Interviewer: The target is a PqqD family protein from Emticicia: MYAINENRILLTELGDEGILFDLQTNDYVSLNETLFKIMKGIEQGNNIDAIIEQLCNEFQVSEADCRADVNLALTELEAKTYIVKCVS

The starting design is a nanobody: QVQLVESGGGSVQAGGSLRLSCAASGKTSNILLMGWFRQAPGKEREGVAALLTKDLKTYYADSVKGRFTVSLDNAKNTVYLQMNSLKPEDTALYYCAALALTSDERTTDNVQLYWGQGTQVTVSA

In silico complex, binder last:
């Protein structure tokens, strides 16, 4: 389970996409539709399986491909400290 | 197409208070976020406090939580930073910033960060 690192970033939506404002670098990162939905799901407290199910349904991709893409995104977001693991 | 004008800086003794203002003009309906950033001599610029204009959600740096409050007057398109219990470590040039759309198309390709000129805050021991 992950949570947004609220000490580091702000999220705001822009259409189907989003903006991540990094309070440490004082700059923003554009989030495409897929990445923004992952981040919003985490912000809303959804588990990763629920996020994958939503994305698979919306983009009509296989569960296996979607899960691989989501896990890669989570690894990169955690490496940048934009998300953190929760104790569950 | 957004202009930002800061005011309210100055010198105070430790424990004192100051209130910074940042008035936005131009295409202010396009502003997504307004915030305060600071840079002390010999240090990198850091975010202090920010506010999302859509839902008024706020964020604060750990070093200022409980002491500083960011707020927005929508009617005046002005963001404030109330700074209480000031410490010498708060001495810095304080910048207002706004993240805003550059066109009517609401996409991440049409976003720009705008900065004010800065206002000096000096806190003496």
């Amino acid at each position: 389970m992950y949570a947004i690192n609220e000490n580091r970033i702000l999220l705001t939506e822009l259409g189907d996409e989003g903006i991540l404002f990094d309070l440490q670098t004082n700059d923003y990162v554009s989030l495409n539709e897929t990445l923004f939905k992952i981040m919003k799901g985490i912000e809303q407290g959804n588990n990763i399986d629920a996020i994958i199910e939503q994305l698979c349904n919306e983009f009509q991709v296989s569960e296996a491909d979607c899960r691989a893409d989501v896990n890669l995104a989570l690894t990169e977001l955690e490496a940048k400290t934009y998300i953190v693991k929760c104790v569950s | 197409q957004v202009q930002l004008v800061e005011s309210g800086g100055g010198s105070v003794q430790a424990g004192g208070s100051l209130r910074l203002s940042c008035a936005a003009s131009g295409k202010t309906s396009n502003i997504l976020l307004m915030g305060w950033f600071r840079q002390a001599p010999g240090k990198e610029r850091e975010g202090v406090a920010a506010l999302l204009t859509k839902d008024l959600k706020t964020y604060y740096a750990d070093s200022v939580k409980g002491r500083f409050t960011v707020s927005l007057d929508n009617a005046k398109n002005t963001v404030y930073l109330q700074m209480n219990s000031l410490k010498p470590e708060d001495t810095a040039l304080y910048y207002c910033a706004a993240l805003a759309l550059t066109s009517d198309e609401r996409t991440t390709d049409n976003v720009q960060l705008y900065w004010g000129q800065g206002t000096q805050v000096t806190v003496s021991a």

How does it sit?

Designer: All structures and binding outcomes here are computed, not measured. Numbering is sequential along each chain. The binder's three CDR loops and some framework cover target strands bearing the hydrophobic Leu10, Leu14, Ile19, Phe21 and Tyr28. Binder Lys54 and Lys57 form salt bridges with target Glu13 and Glu43.

Interviewer: In CDR3, binder Leu113 rests on target Phe21. Does L113W favour or disfavour binding?

Designer: It is predicted to do neither. Tryptophan reaches target Tyr28 as well as Phe21, without a clear benefit. The starting design remains the template, the best so far, on which each candidate is built.

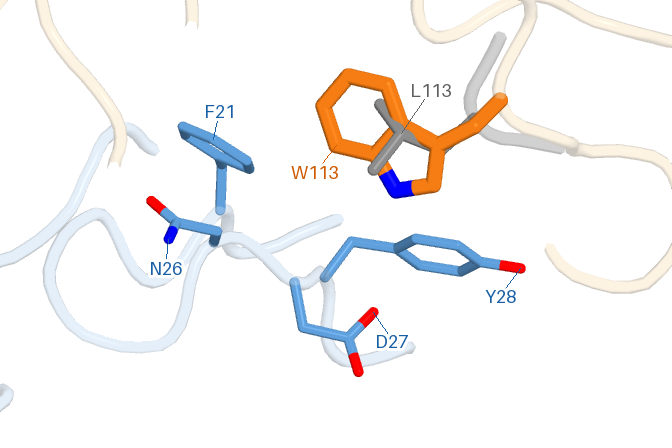
L113W is shown near target Phe21 and Tyr28, with the old side chain gray, the new one orange and target residues blue. Throughout, dashed lines are the polar contacts of just the one model drawn; some don't hold up in repeat predictions, and the text doesn't count them.

Interviewer: Binder Leu99, also in CDR3, lies against target Tyr28. Is complex formation favoured by L99A?

Designer: Favoured, in the prediction, so the edit enters the template. Alanine meets target Phe21, as binder Leu32 and Leu52 now do, although some other contacts go. The smaller side chain may let the loops settle differently around that ring.

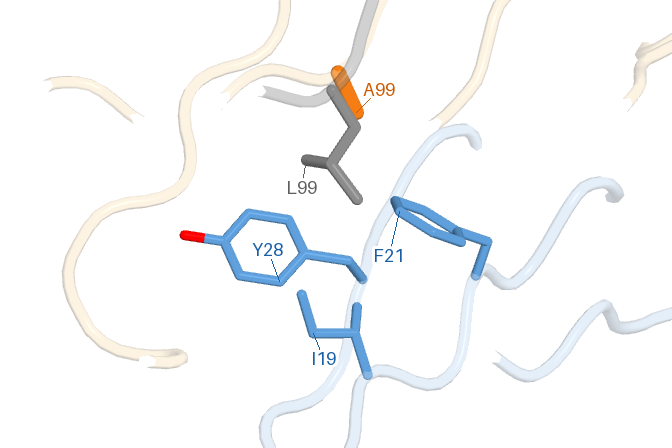
L99A is shown with target Ile19, Phe21 and Tyr28.

Interviewer: Take K54D and Y59T in CDR2 with T108F in CDR3. The lysine pairs with target Glu13, the tyrosine covers target Asn7, Arg8, Leu10 and Leu23, and the threonine meets target Leu14, Ile19 and Ser30. Is binding better?

Designer: Better, yes, as modelled, and all three carry forward. Binder Asp54 hydrogen-bonds to target Thr12, and binder Thr59 to the backbone of target Glu6 and Arg8. The phenylalanine spreads across target Ile19, Tyr28, Val29 and Ser30. Both the hydrogen bonds and the buried ring could help, but this candidate cannot separate them.

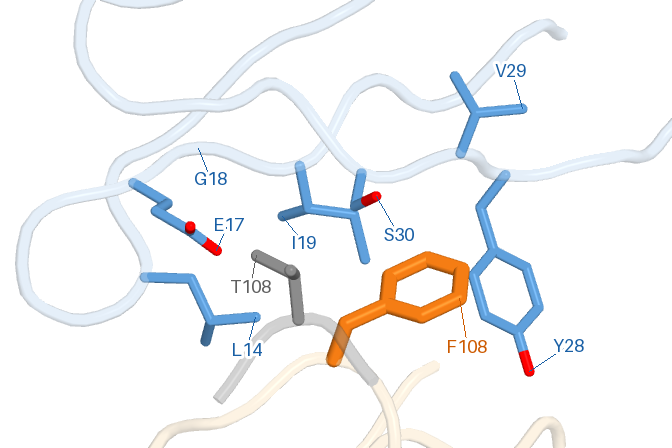
T108F is shown with target Ile19, Tyr28, Val29 and Ser30.

Interviewer: In CDR2, binder Leu52 contacts target Leu10, Thr12 and Phe21, while CDR3's Thr107 grazes target Leu14. Does L52F with T107L weaken or strengthen the association?

Designer: It weakens the predicted association greatly, and no reliable binding arrangement emerges. A ring may crowd position 52, though either edit could be responsible.

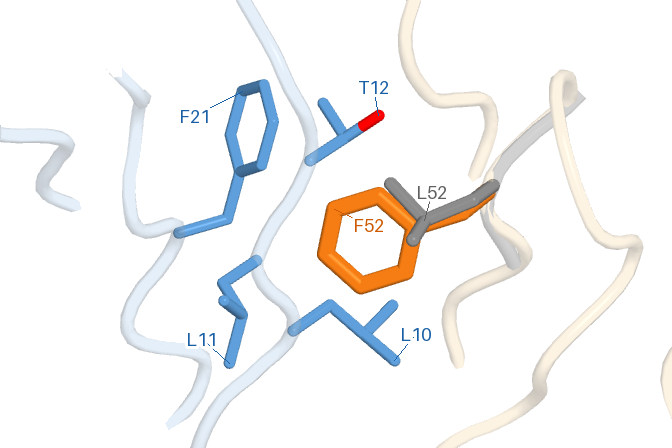
L52F is overlaid on the template's pose near target Leu10, Thr12 and Phe21.

Interviewer: Suppose L52I were introduced at that same site, along with L113F, where the leucine now lies on target Tyr28. What would happen?

Designer: Probably little change in predicted binding, so the template stays. Isoleucine adds target Leu11 and phenylalanine adds target Phe21, but backbone hydrogen bonds to target Asn26 and Tyr28 disappear. The gains and losses may cancel.

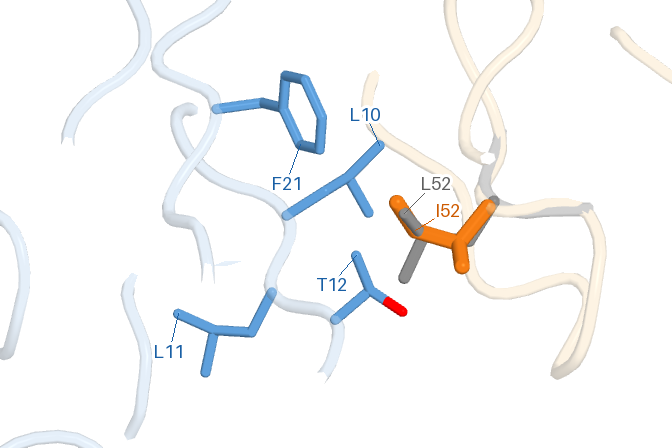
L52I is shown with target Leu10, Leu11, Thr12 and Phe21.

Interviewer: In CDR1, binder Leu32 touches target Phe21. Does L32F favour or disfavour binding?

Designer: It disfavours predicted binding. The ring lands on target Thr12, Ile19 and Tyr28, while binder Leu52 and Ala99 lose target Phe21 and binder Asp54 loses its hydrogen bond. The added bulk seems to displace its neighbours.

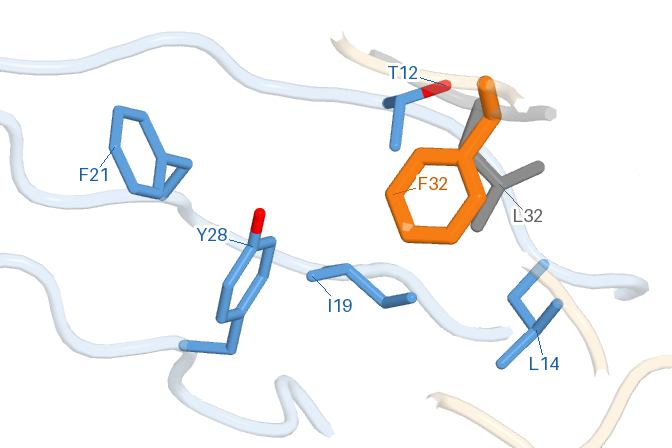
L32F is shown with target Thr12, Ile19, Phe21 and Tyr28.

Interviewer: Consider L33K, L51F and L52I. CDR1's Leu33 shares target Phe21 with binder Leu52, and CDR2's Leu51 skims target Leu10. Is complex formation favoured?

Designer: Strongly disfavoured, by prediction, with no dependable placement of the binder. Since L52I is tolerated in an earlier candidate, suspicion falls on burying a charge at 33 or adding bulk at 51.

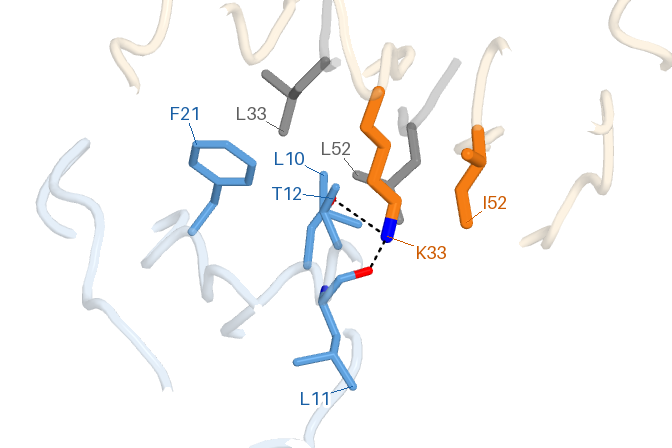
L33K and L52I are shown with target Leu10, Thr12 and Phe21.

Interviewer: Binder Thr107 only brushes target Leu14. Is binding better after T107E?

Designer: Not better; it is computed to be about the same, and the edit is left out. Glutamate hardly reaches that leucine either, which may be why its charge matters little.

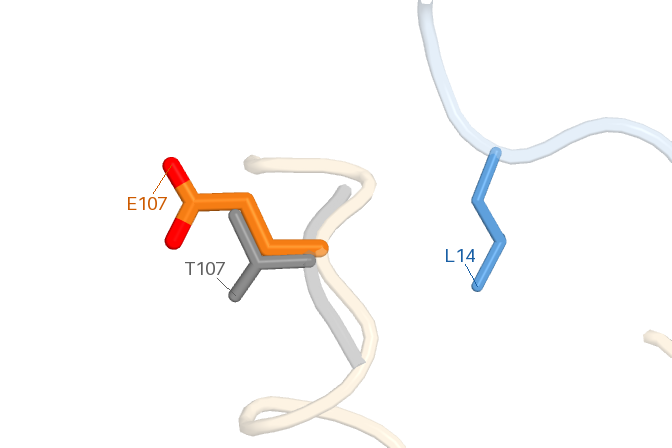
T107E is shown beside target Leu14.

Interviewer: Now T58M, F108A and Q112I. Binder Phe108 covers its patch around target Tyr28, which CDR3's Gln112 just reaches, and CDR2's Thr58 grazes target Glu6 and Leu10. Does the association weaken or strengthen?

Designer: It weakens in the prediction. Alanine keeps target Ile19 and Ser30 but loses Tyr28 and Val29. Methionine stays marginal, and isoleucine makes no lasting contact. The missing ring is a plausible cause, though it is not isolated here.

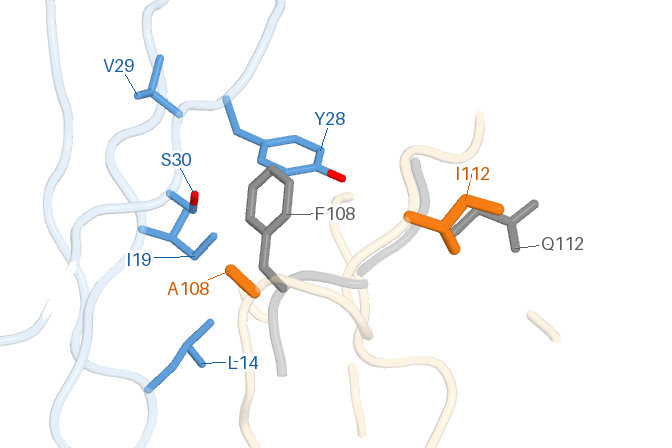
F108A and Q112I are shown with target Ile19, Tyr28, Val29 and Ser30.

Interviewer: Suppose L52R and T58A were introduced, replacing the leucine on target Leu10, Thr12 and Phe21 and that peripheral threonine. What would happen?

Designer: Binding would be expected to weaken sharply. Arginine gains a salt bridge with target Glu43 and a hydrogen bond to the backbone of target Leu11, while alanine scarcely meets the target. But arginine also gives up the leucine's packing and approaches the positive target Lys40, which may outweigh those gains.

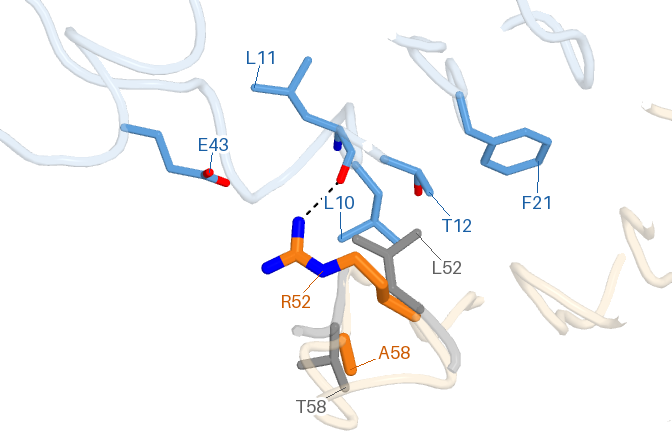
L52R and T58A are shown with target Leu10, Leu11, Phe21 and Glu43.

Interviewer: F108T alone removes the binder's ring from target Ile19, Tyr28, Val29 and Ser30. Does that favour or disfavour binding?

Designer: It disfavours modelled binding. Threonine hydrogen-bonds to target Glu17 but leaves target Tyr28 and Val29. This single reversal shows that phenylalanine contributes to the prediction, probably by covering more surface.

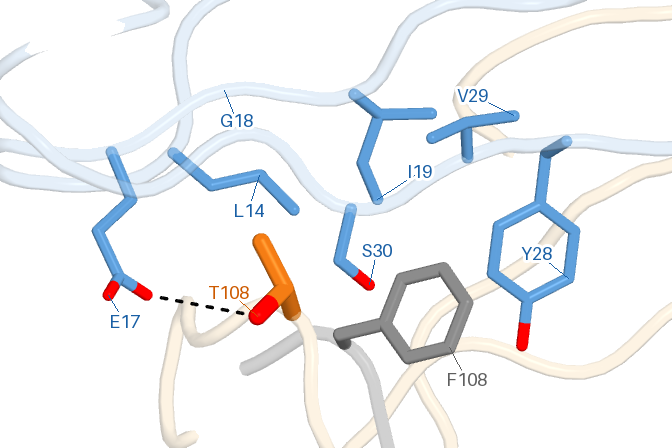
F108T is shown with target Glu17, Ile19, Tyr28 and Val29.

Interviewer: Take A99P, F108Y and L113F. Binder Ala99 touches target Phe21, and binder Phe108 and Leu113 both meet target Tyr28. Is complex formation favoured?

Designer: Heavily disfavoured, the prediction says. Proline has no stable target contact, tyrosine loses target Ile19 while bonding to the backbone of target Tyr28, and phenylalanine adds target Phe21. Proline may distort the base of CDR3, but the effects are entangled.

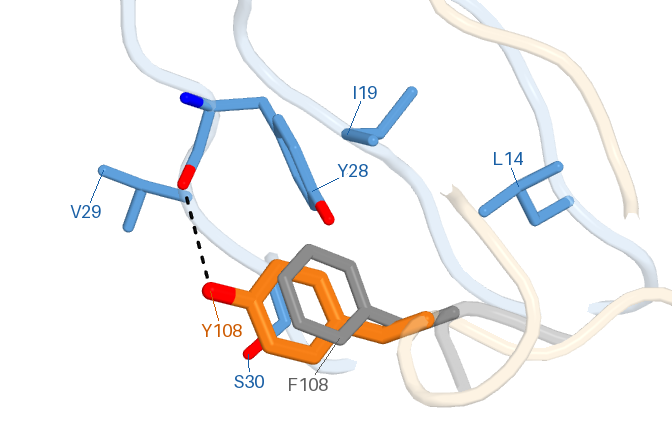
F108Y is shown with target Ile19, Tyr28, Val29 and Ser30.

Interviewer: Binder Leu32 leans on target Phe21, and binder Leu51 hardly reaches target Leu10. Is binding better after L32V with L51N?

Designer: No, it is predicted to be far worse, and the binder has no trustworthy pose. Valine may be too short, or polar asparagine may unsettle CDR2's own packing. There are no contacts to decide between them.

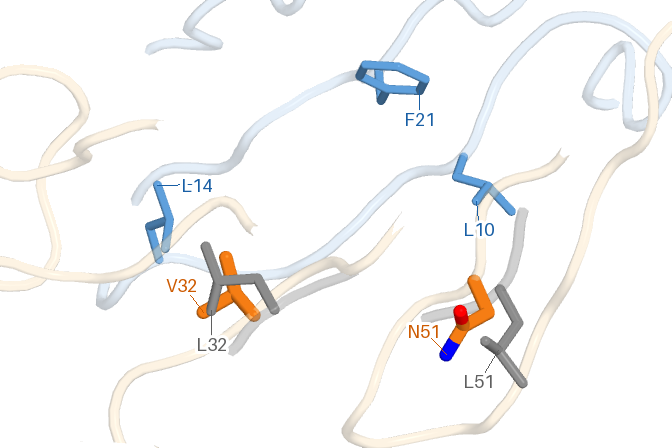
L32V and L51N are shown with target Leu10, Leu14 and Phe21.

Interviewer: T59Y and F108T replace the threonine bonded to the target's Glu6 and Arg8 backbone and the ring on target Tyr28. Does this weaken or strengthen the association?

Designer: It weakens the computed association. Tyrosine lies against that target loop without those hydrogen bonds, and threonine again misses target Tyr28 and Val29. Because F108T is unfavourable alone, the tyrosine's share is unclear.

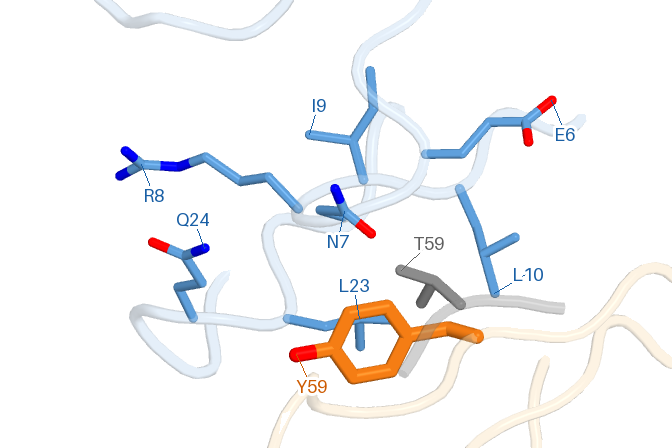
T59Y is shown with target Glu6, Asn7, Arg8, Leu10 and Leu23.

Interviewer: Suppose L33V and Q112Y were introduced, where the leucine sits on target Phe21 and the glutamine skims target Tyr28. What would happen?

Designer: Predicted binding would fall steeply. Both new residues keep much the same contacts, so those don't explain it. Binder Leu32 and Leu52 lose target Phe21 while binder Phe37 and Ala50 gain it, but that shift need not be the cause.

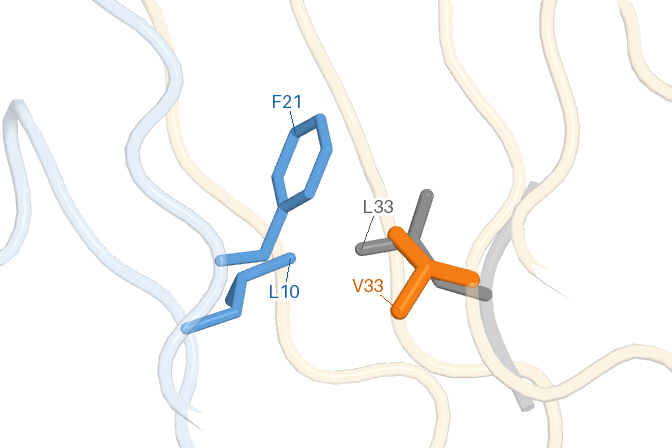
L33V is shown with target Leu10 and Phe21.

Interviewer: In CDR3, binder Arg106 lies on target Leu14 and bonds to the backbone of target Glu13. Does R106Y, with F108T at the target's Tyr28 patch, favour or disfavour binding?

Designer: The pair disfavours binding, as modelled. Tyrosine keeps target Leu14 without the hydrogen bond, and threonine holds target Ile19 and Ser30. Losing the ring at 108 could be explanation enough.

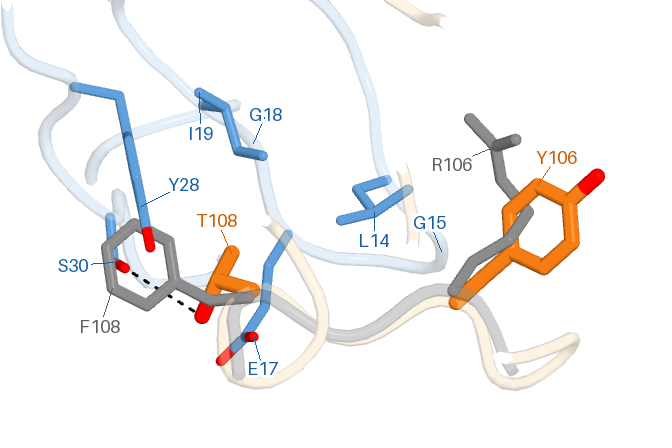
F108T and R106Y are shown with target Leu14, Ile19, Tyr28 and Ser30.

Interviewer: Binder Ala99 meets target Phe21, and binder Leu113 meets target Tyr28. Is complex formation favoured by A99L with L113W?

Designer: Favoured, by prediction, and both join the template. Leucine returns to target Tyr28, and tryptophan spans target Phe21 and Tyr28. Binder Phe37 and Ala50 again replace Leu32 and Leu52 on target Phe21, so that shift is not harmful in itself. The same residues at 99 and 113 bring no gain in the first candidate, suggesting that their value depends on the edits kept at 54, 59 and 108.

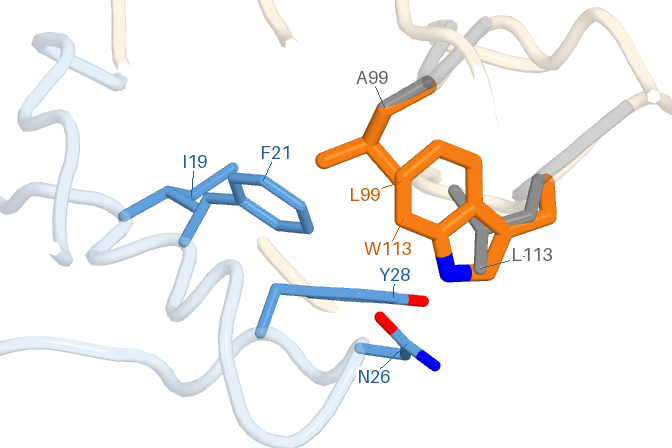
L113W and A99L are shown with target Ile19, Phe21 and Tyr28.

Interviewer: Binder Leu32 now grazes target Leu14 and Ile19, binder Leu33 holds target Phe21, and binder Phe108 covers target Tyr28, Val29 and Ser30. Is binding better after L32P, L33P and F108Y?

Designer: No, it is computed to be much worse, with no convincing docked arrangement. Consecutive prolines may deform CDR1, though the tyrosine cannot be cleared.

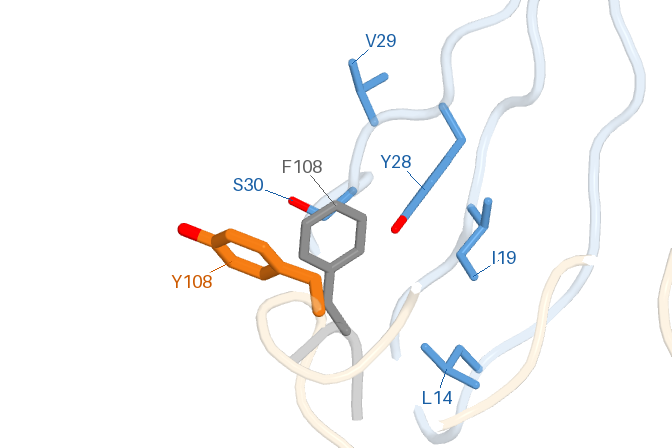
F108Y is overlaid on the template's pose near target Tyr28, Val29 and Ser30.

Interviewer: Binder Leu51 brushes target Leu10, and binder Leu52 rests on target Leu10 and Thr12. Does L51I with L52I weaken or strengthen the association?

Designer: It strengthens the predicted association, and both are kept. The isoleucines touch what the leucines did. Binder Lys57 trades its salt bridge with target Glu43 for simple packing, and binder Asp55 comes near that like charge. These contacts don't explain the gain; perhaps the beta-branched side chains suit CDR2's backbone.

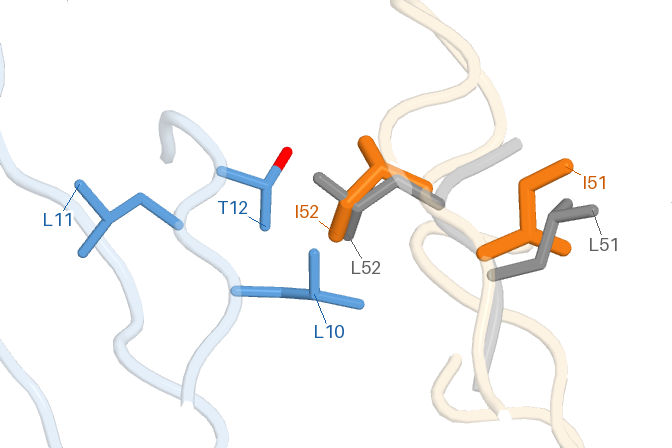
L52I and L51I are shown with target Leu10, Leu11 and Thr12.

Interviewer: Which design is best overall?

Designer: That candidate, carrying L51I, L52I, K54D, Y59T, T108F and L113W. It is predicted to bind far better than the start, with a confidently modelled interface. Its sequence is: QVQLVESGGGSVQAGGSLRLSCAASGKTSNILLMGWFRQAPGKEREGVAAIITDDLKTTYADSVKGRFTVSLDNAKNTVYLQMNSLKPEDTALYYCAALALTSDERTFDNVQWYWGQGTQVTVSA

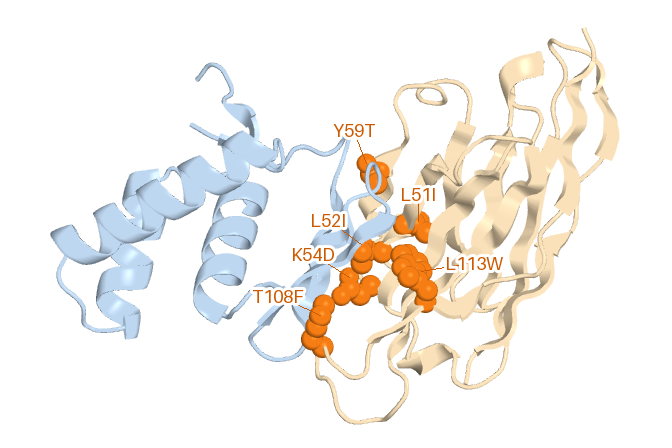
The final complex shows the target in pale blue and the binder in pale orange, with side chains changed from the start as orange spheres.

Interviewer: What does this target want from a binder?

Designer: The predictions favour hydrophobic cover for its strands. The clearest case is binder Phe108 over target Tyr28, Val29 and Ser30. In that setting, binder Leu99 and Trp113 work together around target Tyr28 and Phe21, with binder Leu33, Phe37 and Ala50 also enclosing the latter. Position 52 suits a medium aliphatic side chain against target Leu10 and Thr12, best as isoleucine alongside binder Ile51.

Hydrogen bonds border this core: binder Thr59 to the target's Glu6 and Arg8 backbone, the framework backbone to target Asn26, and binder Val111's backbone to target Tyr28.

The predictions argue against a small residue at 108 or phenylalanine at 32. Less certainly, because the edits come in groups, they discourage arginine or phenylalanine at 52, a polar or aromatic residue at 51, replacing binder Leu33, and prolines at 32, 33 or 99.